# Side-chain replacements in a nanobody against a phage DUF86 domain-containing protein

## The target surface and the starting design

The surface that the binder is meant to cover is built from helices. It is largely greasy, with aliphatic, aromatic and methionine side chains, but it also carries small hydroxyl groups, a histidine and several charged residues. It belongs to a DUF86 domain-containing protein from Caudoviricetes, the tailed phages. Structures and outcomes alike are computed here, not measured.

Target sequence: MNKKMEKLYADINSLHEWVEDLEVKRNENSENEETYSMLMTQISFRVLDLMAQIDVEREIYHNQPLWKKLIKKVI

Starting nanobody sequence: QVQLVESGGGLVQAGGSLRLSCAASGATSGIFAYTWFRQAPGKEREFVAAVIPIFGATTYLPSVKGRFTISRDNAKNTVYLQMSSLKPEDTAVYYCGGLSRSSSRSSRFKLYWGQGTQVTVSS

Computed backbone of the complex, before any changes:
């Protein structure tokens, strides 16, 4: 379980770095703006997918016992 | 923070149509993607549709493509899921999600979820 979440977070960090690099390249190169925007779009959908998987893994991990006694984010 | 509130769920007969709404409020300027997921009893949460508003790009679960349309009203800060040709297998709780960039050093993204709205399709 923790190894799956570690992989998900590592992938998300890599995608974040790629989005930052692409955003700079798009701002610097208006001739290829459409190509960079398409790549940023695909990465954004991938980030969404990974973030949703993280939420599912977090829900499974914390809801295995009785859900009413689960530790909230505050505690 | 961001609050997402779904509405528009209900009971509909097969072949019918239904439009779900998701009103976003709070610090919404950082949200760059909106999504709909669904979860039927005893099943895993399943991706349905997503939109990237700045690019107008959308993507769909293959089984709903052509029947469902995700859209956004920028003026109302509201995301819609127009559902047509509904089938009993579309019965689920539908959740709206918003993906935001975060200023946190430990996490660059944050995914917000609404409370869900029930859609029931009867034959």
């Amino acid at each position: 379980m923790n190894k799956k979440m570690e992989k998900l977070y590592a992938d998300i960090n890599s995608l974040h770095e790629w989005v930052e690099d692409l955003e700079v390249k798009r701002n610097e190169n208006s001739e290829n703006e459409e190509t960079y925007s398409m790549l940023m779009t695909q990465i954004s959908f991938r980030v969404l997918d990974l973030m949703a998987q993280i939420d599912v893994e977090r829900e499974i991990y914390h809801n295995q016992p009785l859900w009413k006694k689960l530790i909230k984010k505050v505690i | 923070q961001v609050q997402l509130v779904e509405s528009g769920g209900g009971l509909v007969q097969a072949g019918g149509s239904l439009r779900l709404s998701c009103a976003a409020s709070g610090a919404t300027s950082g949200i760059f993607a909106y999504t709909w997921f669904r979860q039927a009893p005893g099943k895993e949460r399943e991706f349905v549709a997503a939109v990237i508003p700045i690019f107008g790009a959308t993507t769909y679960l293959p089984s709903v493509k052509g029947r469902f349309t995700i859209s956004r009203d920028n003026a109302k800060n509201t995301v819609y899921l127009q559902m047509s040709s509904l089938k009993p297998e579309d019965t689920a709780v539908y959740y709206c999600g918003g993906l935001s960039r975060s200023s946190s050093r430990s996490s660059r993204f944050k995914l917000y979820w609404g409370q869900g709205t029930q859609v029931t399709v009867s034959s």

Residues are numbered sequentially along each chain, not by an antibody scheme. The target's site includes the nonpolar residues Ile12, Val19, Val47, Leu48, Met40, Met51, Phe45, Ala52 and Tyr36, the more polar Asn13, His16, Ser37, Thr41 and Ser44, and the charged Glu23, Arg26, Asp55 and Glu59. The binder can reach such a surface with its three variable loops, CDR1, CDR2 and CDR3, and with nearby framework residues.

The starting design has no reliably predicted placement on the target. Contacts are cited below only where the model supports them; elsewhere, explanations rest on side-chain chemistry alone. The starting design is the first current lead, and each variant is compared with the lead of its moment.

## Thr35Asp

In CDR1 of the binder, Thr35Asp exchanges a small, neutral hydroxyl side chain for a negatively charged one. The replacement is predicted to be deleterious, and the starting design remains the current lead. Neither version has a dependable placement, so no contact can be said to be gained or lost. A plausible inference is that a buried or partly buried charge is costly near a greasy surface.

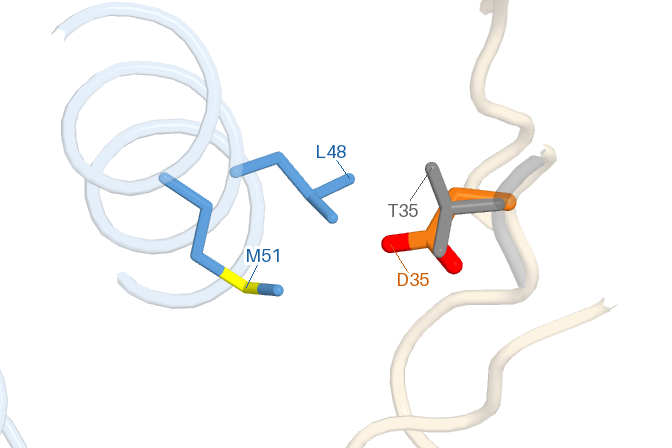
Close-up of Thr35Asp, with the old side chain in gray, the new one in orange and target residues Leu48 and Met51 in blue; the old binder is laid onto the new pose. In every panel, a dashed line is a polar contact in that particular model; the text follows the consensus of the predictions, so the two can differ.

## Ile52Val

Ile52Val, in CDR2, keeps a branched, nonpolar side chain but makes it one carbon smaller. Predicted affinity is lower, and the lead is unchanged. The binding pose is unresolved before and after. Since polarity hardly changes, the reduced greasy bulk is the likeliest cause, though no modelled contact confirms it.

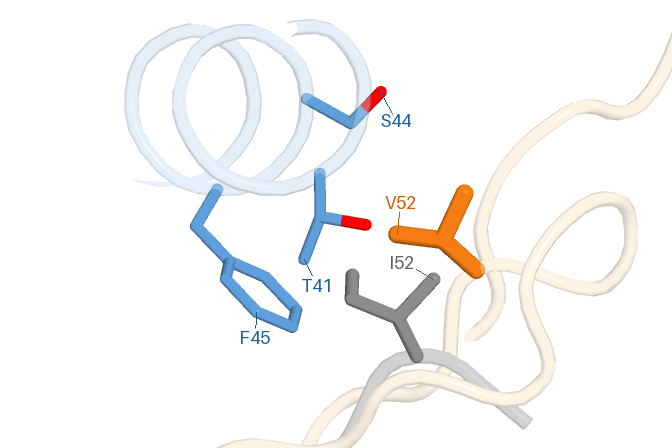
Close-up of Ile52Val beside target residues Thr41, Ser44 and Phe45.

## Leu99Ile

At the start of CDR3, Leu99Ile swaps two side chains of equal size and similar greasiness that differ only in where they branch. The variant is predicted to bind less well than the current lead, which stays in place. With no trustworthy interface to compare, the inference is limited: this position may be sensitive to side-chain shape as well as to polarity.

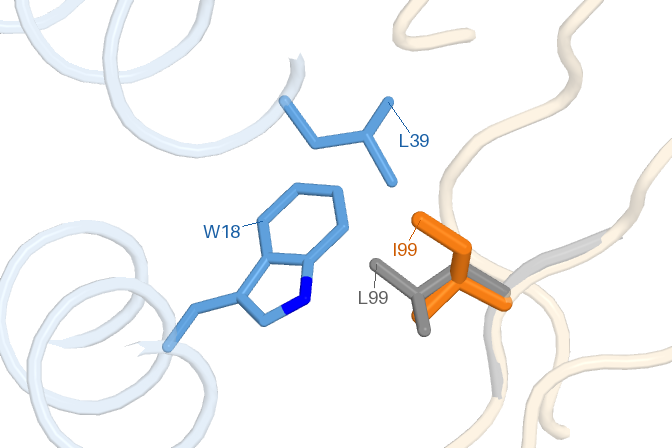
Close-up of Leu99Ile with target residues Trp18 and Leu39, the old binder laid onto the new pose.

## Thr59Ser and Leu111Phe

This variant pairs two replacements. Thr59Ser, in CDR2, removes a methyl group while keeping the hydroxyl; Leu111Phe, late in CDR3, puts a bulky aromatic ring in place of an aliphatic chain. Together they are predicted to be deleterious, and the starting design is kept. The model gives no firm contacts for either residue, and the two effects cannot be separated. Lost methyl packing and excess ring bulk are both possible.

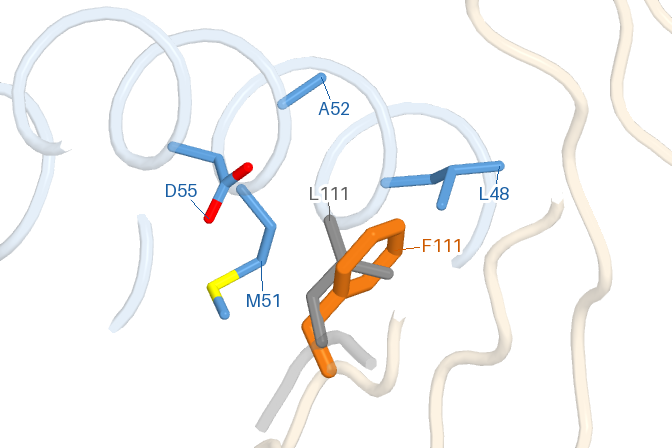
Close-up of Leu111Phe with target residues Leu48, Met51, Ala52 and Asp55.

## Phe32Ile and Phe109Tyr

Phe32Ile takes an aromatic ring out of CDR1, while Phe109Tyr adds a hydroxyl to a ring in CDR3. Predicted affinity is lower for the pair, so neither replacement is carried forward. The placement remains uncertain, and the result does not say which change is responsible. One loses aromatic surface; the other keeps the ring but makes it more polar.

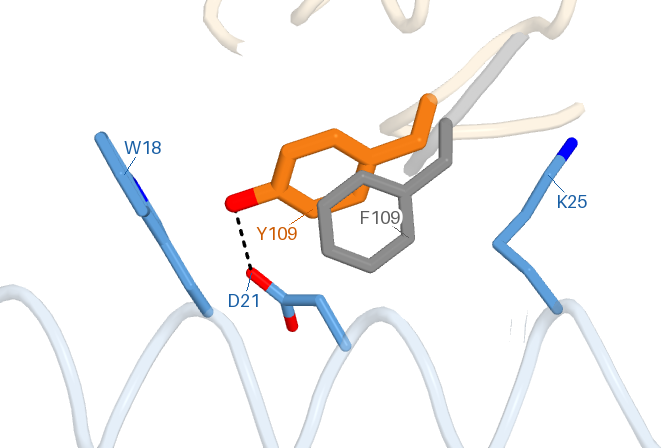
Close-up of Phe109Tyr with target residues Trp18, Asp21 and Lys25, the old binder laid onto the new pose.

## Val51Gln

Val51Gln, in CDR2, replaces a compact, nonpolar side chain with a longer, polar amide. It is predicted to be deleterious, and the lead does not change. There are no reliable target contacts on either side of the comparison. The combination of added length and polarity may suit this position poorly, but whether the harm arises at the interface or within the binder is unresolved.

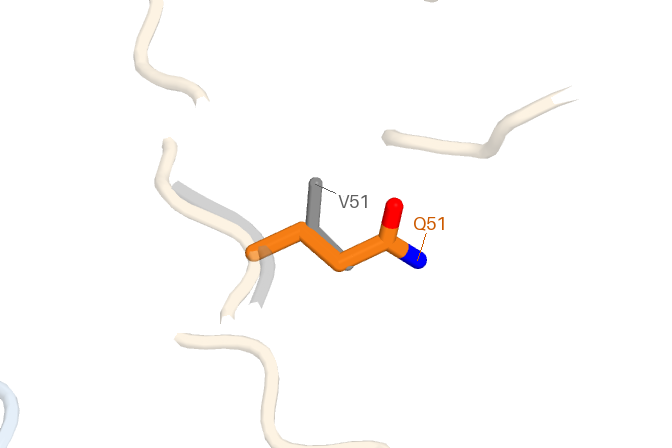
Close-up of Val51Gln, with the old binder laid onto the new pose and no target residue close enough to be drawn.

## Thr35Ile and Phe109Val

Here Thr35Ile makes a CDR1 position larger and fully nonpolar, and Phe109Val replaces a CDR3 ring with a much smaller aliphatic group. The double variant has lower predicted affinity than the current lead, still the starting design. No dependable contacts are available to divide the effect between them. Loss of the aromatic ring is one candidate, and loss of the threonine hydroxyl is another.

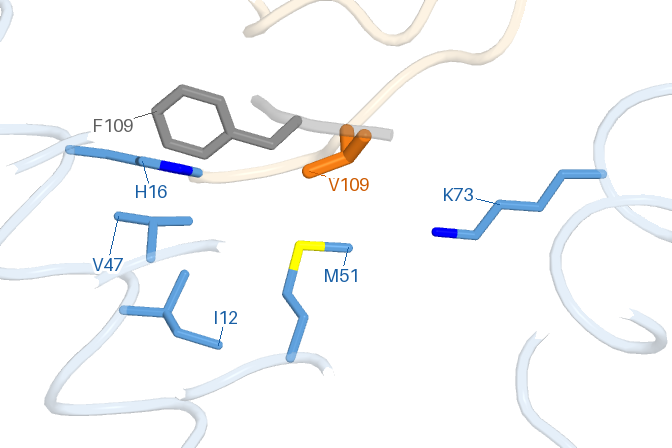
Close-up of Phe109Val with target residues Ile12, His16, Val47, Met51 and Lys73.

## Ile52Met and Leu99Lys

Ile52Met gives CDR2 a longer, more flexible nonpolar side chain; Leu99Lys gives CDR3 a positive charge where a greasy group stood. The combination is predicted to be deleterious and is set aside. The model does not settle on an interface for it. Introducing a charge at 99 is the more drastic chemical change, yet the pairing leaves the individual contributions unknown.

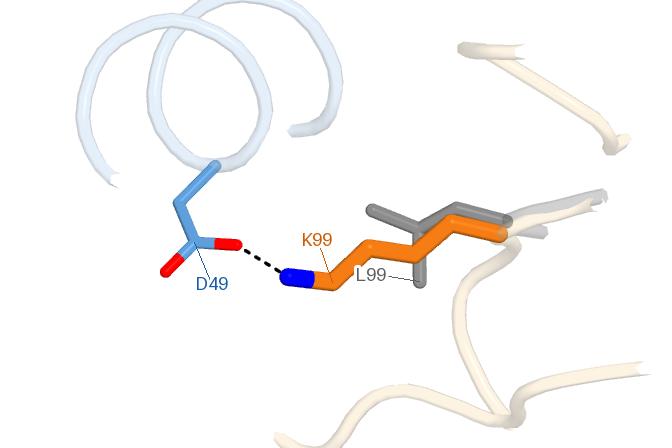
Close-up of Leu99Lys with target residue Asp49, the old binder laid onto the new pose.

## Leu99Phe

Leu99Phe places a larger, aromatic side chain at the same CDR3 position. Predicted affinity falls relative to the current lead, and leucine is retained. The pose is again too uncertain to show what the ring touches. The added bulk may be hard to accommodate, an inference consistent with a position where side-chain shape matters.

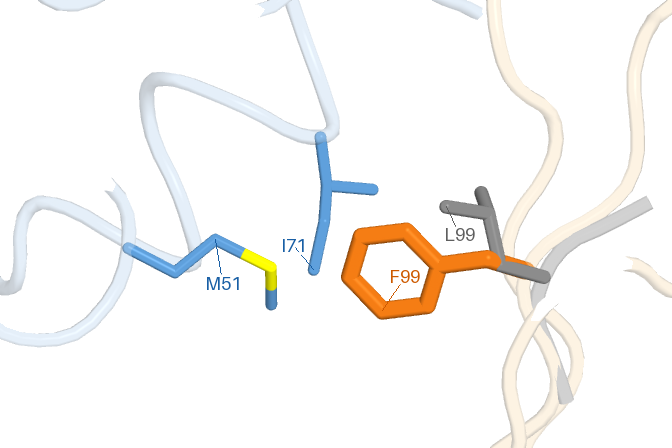
Close-up of Leu99Phe with target residues Met51 and Ile71, the old binder laid onto the new pose.

## Phe32Ile

Phe32Ile is made alone here, exchanging the CDR1 ring for a smaller aliphatic group. On its own it is predicted to be deleterious, so phenylalanine stays in the lead. No contact is defined well enough to explain the loss, but the single replacement does show that the change is unfavorable by itself in this background. The missing aromatic surface is the simplest explanation.

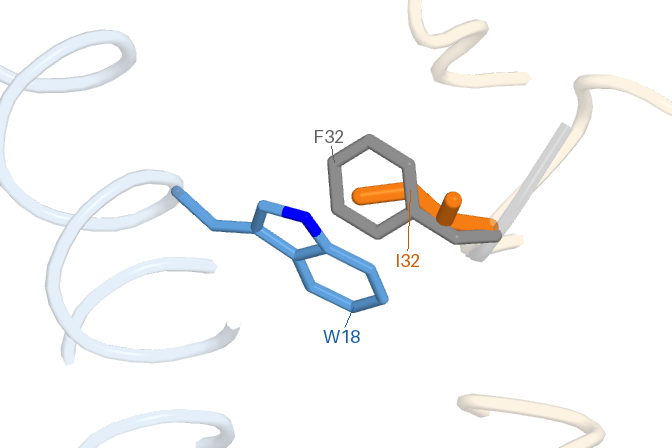
Close-up of Phe32Ile with target residue Trp18, the old binder laid onto the new pose.

## Phe55Tyr and Leu99Phe

Phe55Tyr adds a hydroxyl to a CDR2 ring and is combined with Leu99Phe in CDR3. The variant has lower predicted affinity, and the starting design remains the lead. Leu99Phe is also unfavorable alone, so this result cannot show whether Phe55Tyr adds any harm. The unresolved placement offers no further help.

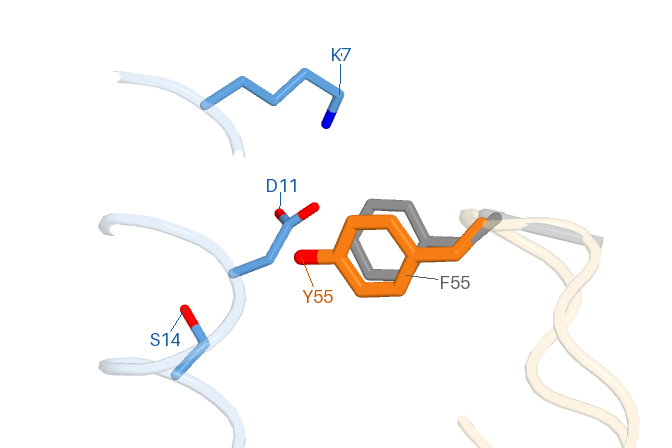
Close-up of Phe55Tyr with target residues Lys7, Asp11 and Ser14, the old binder laid onto the new pose.

## Ala50Ser

Ala50Ser, in CDR2, adds a single hydroxyl to a very small side chain. Even this modest replacement is predicted to be deleterious, and alanine is kept. No contact accounts for the result. The size change is minor, so added polarity is the more likely reason.

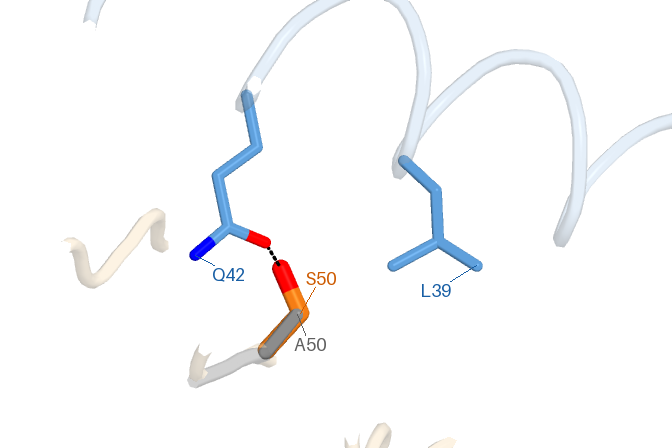
Close-up of Ala50Ser with target residues Leu39 and Gln42, the old binder laid onto the new pose.

## Leu99Met

Leu99Met substitutes an unbranched, more flexible side chain while keeping the CDR3 position nonpolar. The variant is predicted to bind more weakly than the current lead, which is unchanged. As the interface is undefined, the cause stays open. Greasiness alone does not appear to be enough at this position, and the shape of leucine may matter.

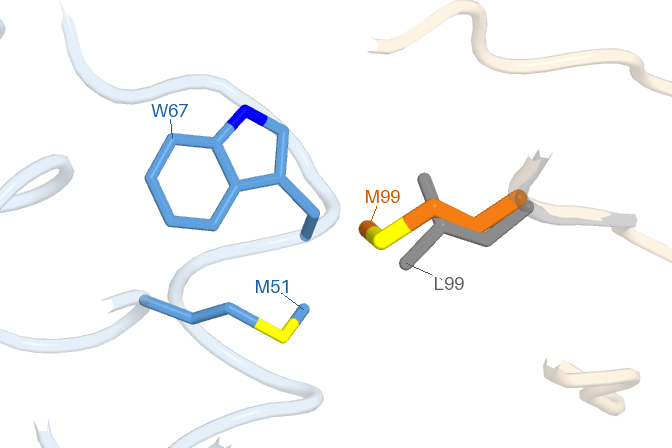
Close-up of Leu99Met with target residues Met51 and Trp67, the old binder laid onto the new pose.

## Ala57Tyr and Phe109Met

Ala57Tyr brings a large aromatic side chain into CDR2, while Phe109Met replaces the CDR3 ring with a flexible aliphatic chain. Predicted affinity is lower for this variant, and neither replacement is adopted. No trusted contacts separate the two. Extra bulk at 57, the missing ring at 109, or both could be responsible.

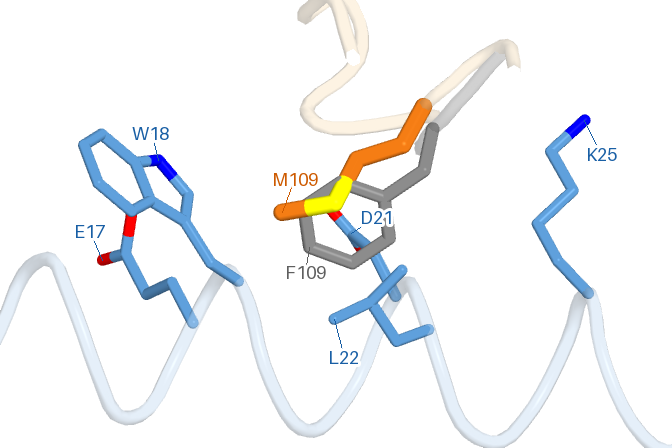
Close-up of Phe109Met with target residues Glu17, Trp18, Asp21, Leu22 and Lys25, the old binder laid onto the new pose.

## Phe109Ile

Phe109Ile tests the loss of the CDR3 ring without another replacement. It is predicted to be deleterious, and the starting design is still the lead. The contacts remain undefined, but the result supports a cautious inference that an aliphatic side chain does not replace the aromatic one well here.

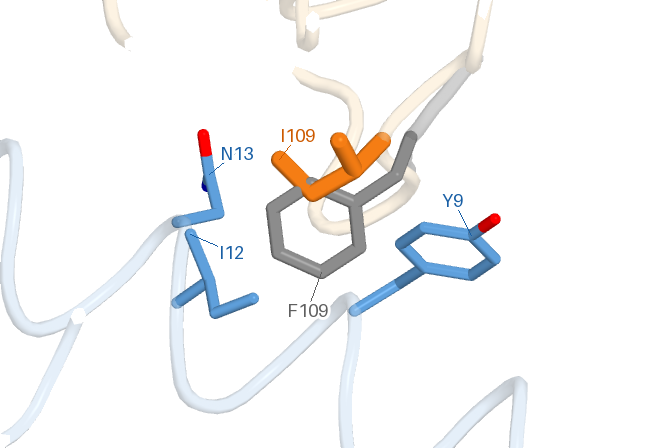
Close-up of Phe109Ile with target residues Tyr9, Ile12 and Asn13, the old binder laid onto the new pose.

## Ala33Val

Ala33Val enlarges a small CDR1 side chain into a branched, nonpolar one. Predicted affinity is far higher, and the variant becomes the current lead. Where the starting design had no reliable placement, Val33 is now modelled against Ser44 and Phe45 of the target. The added greasy surface suits Phe45 in particular, which plausibly helps to define the interface.

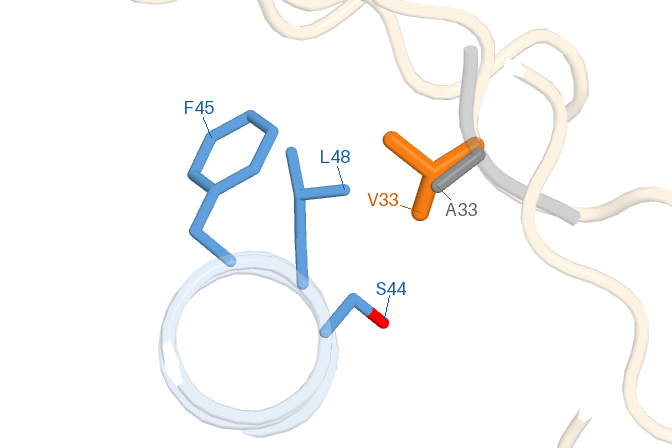
Close-up of Ala33Val with target residues Ser44, Phe45 and Leu48.

## Ile54Glu and Phe109Tyr

Building on Ala33Val, this variant puts a negative charge in CDR2 with Ile54Glu and a ring hydroxyl in CDR3 with Phe109Tyr. The pair is predicted to be beneficial, and both replacements enter the current lead. Ile54 had no lasting target contact; Glu54 forms a salt bridge with the target's Arg26. Phe109 already lay against Ile12, His16, Val47 and Met51, and Tyr109 keeps those contacts while adding a hydrogen bond to His16. Both gains fit the target's chemistry, but the credit is shared.

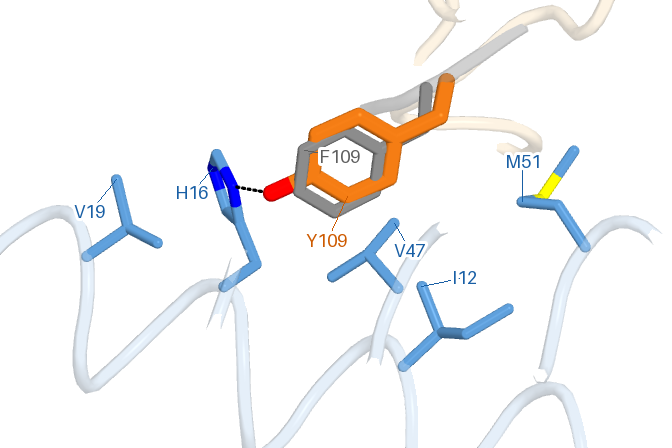
Close-up of Phe109Tyr with target residues Ile12, His16, Val19, Val47 and Met51.

## Glu54Asp

Glu54Asp preserves the negative charge in CDR2 but shortens the side chain by one carbon. Predicted affinity is far lower, so the lead keeps Glu54. The salt bridge to the target's Arg26 disappears, and Asp54 has no lasting contact in its place. Nearby, the binder's Phe55 also loses its packing against Ser37. The shorter reach of aspartate is the likely reason: charge alone is not sufficient.

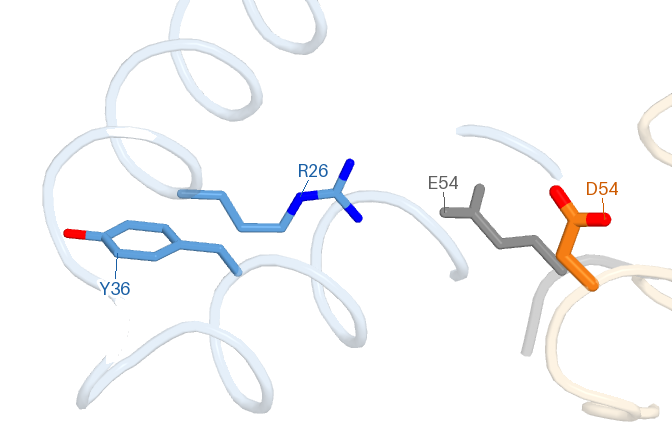
Close-up of Glu54Asp with target residues Arg26 and Tyr36.

## Arg108Pro

Arg108Pro replaces a long, positively charged CDR3 side chain with a compact, nonpolar one. The replacement is predicted to be beneficial and joins the current lead. Arg108 made a hydrogen bond to the target's Asn13 and lay against His16; Pro108 keeps only the contact with His16. The contacts therefore do not explain the gain, since one is lost and none is added.

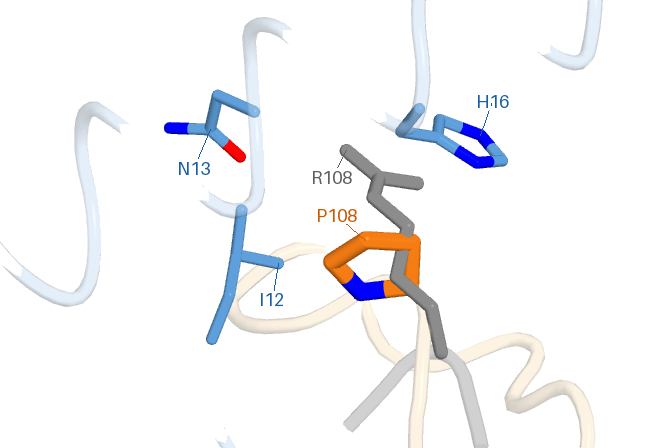
Close-up of Arg108Pro with target residues Ile12, Asn13 and His16.

## The final design

The best design overall carries Ala33Val, Ile54Glu, Phe109Tyr and Arg108Pro. Its predicted affinity is far higher than that of the starting design, and its modelled placement is now confident.

Final nanobody sequence: QVQLVESGGGLVQAGGSLRLSCAASGATSGIFVYTWFRQAPGKEREFVAAVIPEFGATTYLPSVKGRFTISRDNAKNTVYLQMSSLKPEDTAVYYCGGLSRSSSRSSPYKLYWGQGTQVTVSS

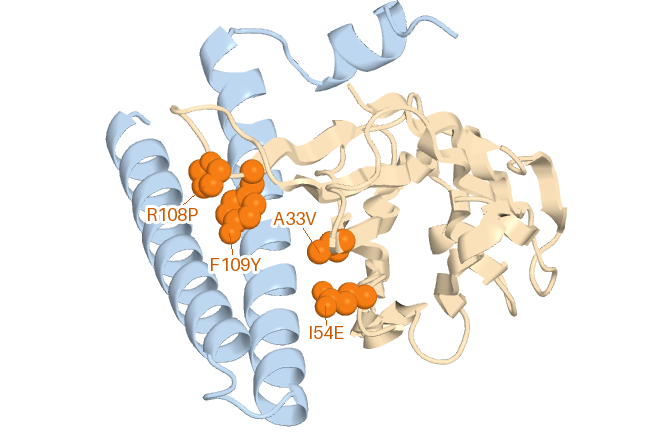
The whole final complex, with the target in pale blue, the binder in pale orange and the side chains that differ from the starting design as orange spheres.

## What this target wants from a binder

The predictions favor a broad nonpolar contact surface supported by a few well-placed polar interactions. At its center, CDR3 residues Leu99, Tyr109 and Leu111 cover the target's Val47, Leu48, Met51 and Ala52, with Tyr109 also reaching Ile12 and His16. Leucine is the favored choice at 99: isoleucine, phenylalanine and methionine are each unfavorable alone, and lysine is unfavorable in a pair. These tests predate a reliable pose, so the reason remains tentative.

Position 109 favors an aromatic ring. Isoleucine fails alone, and valine and methionine fail in pairs. Tyrosine appears in one unfavorable pair and one favorable pair, so its hydroxyl is promising, through the bond to His16, but not proven to help on its own.

CDR1 and CDR2 surround the target's Phe45 with small or medium nonpolar groups. Val33 has the clearest support, while Ala50 and Ile52 also pack there, and serine at 50 or valine at 52 is unfavorable. Phe32 lies against Ser44, and replacing its ring with isoleucine is unfavorable. Thr35 touches Leu48; aspartate is a poor substitute, while isoleucine was tested only in a pair. Phe55 covers Tyr36, Ser37 and Met40, but the paired test of tyrosine there settles little.

Charge helps where it has a partner. Glu54 meets Arg26, and the shorter aspartate does not. In the framework, Arg45 pairs with Glu59 and Trp113 hydrogen-bonds to Asp55; neither binder residue was varied, so their importance is inferred from contacts alone. At 108, compact proline is favored over arginine despite the lost bond to Asn13.

The predictions therefore favor keeping the greasy center, matching acidic and basic groups across the interface with enough reach, and avoiding unpaired charge, added polarity at small nonpolar positions and loss of the rings at 32 and 109.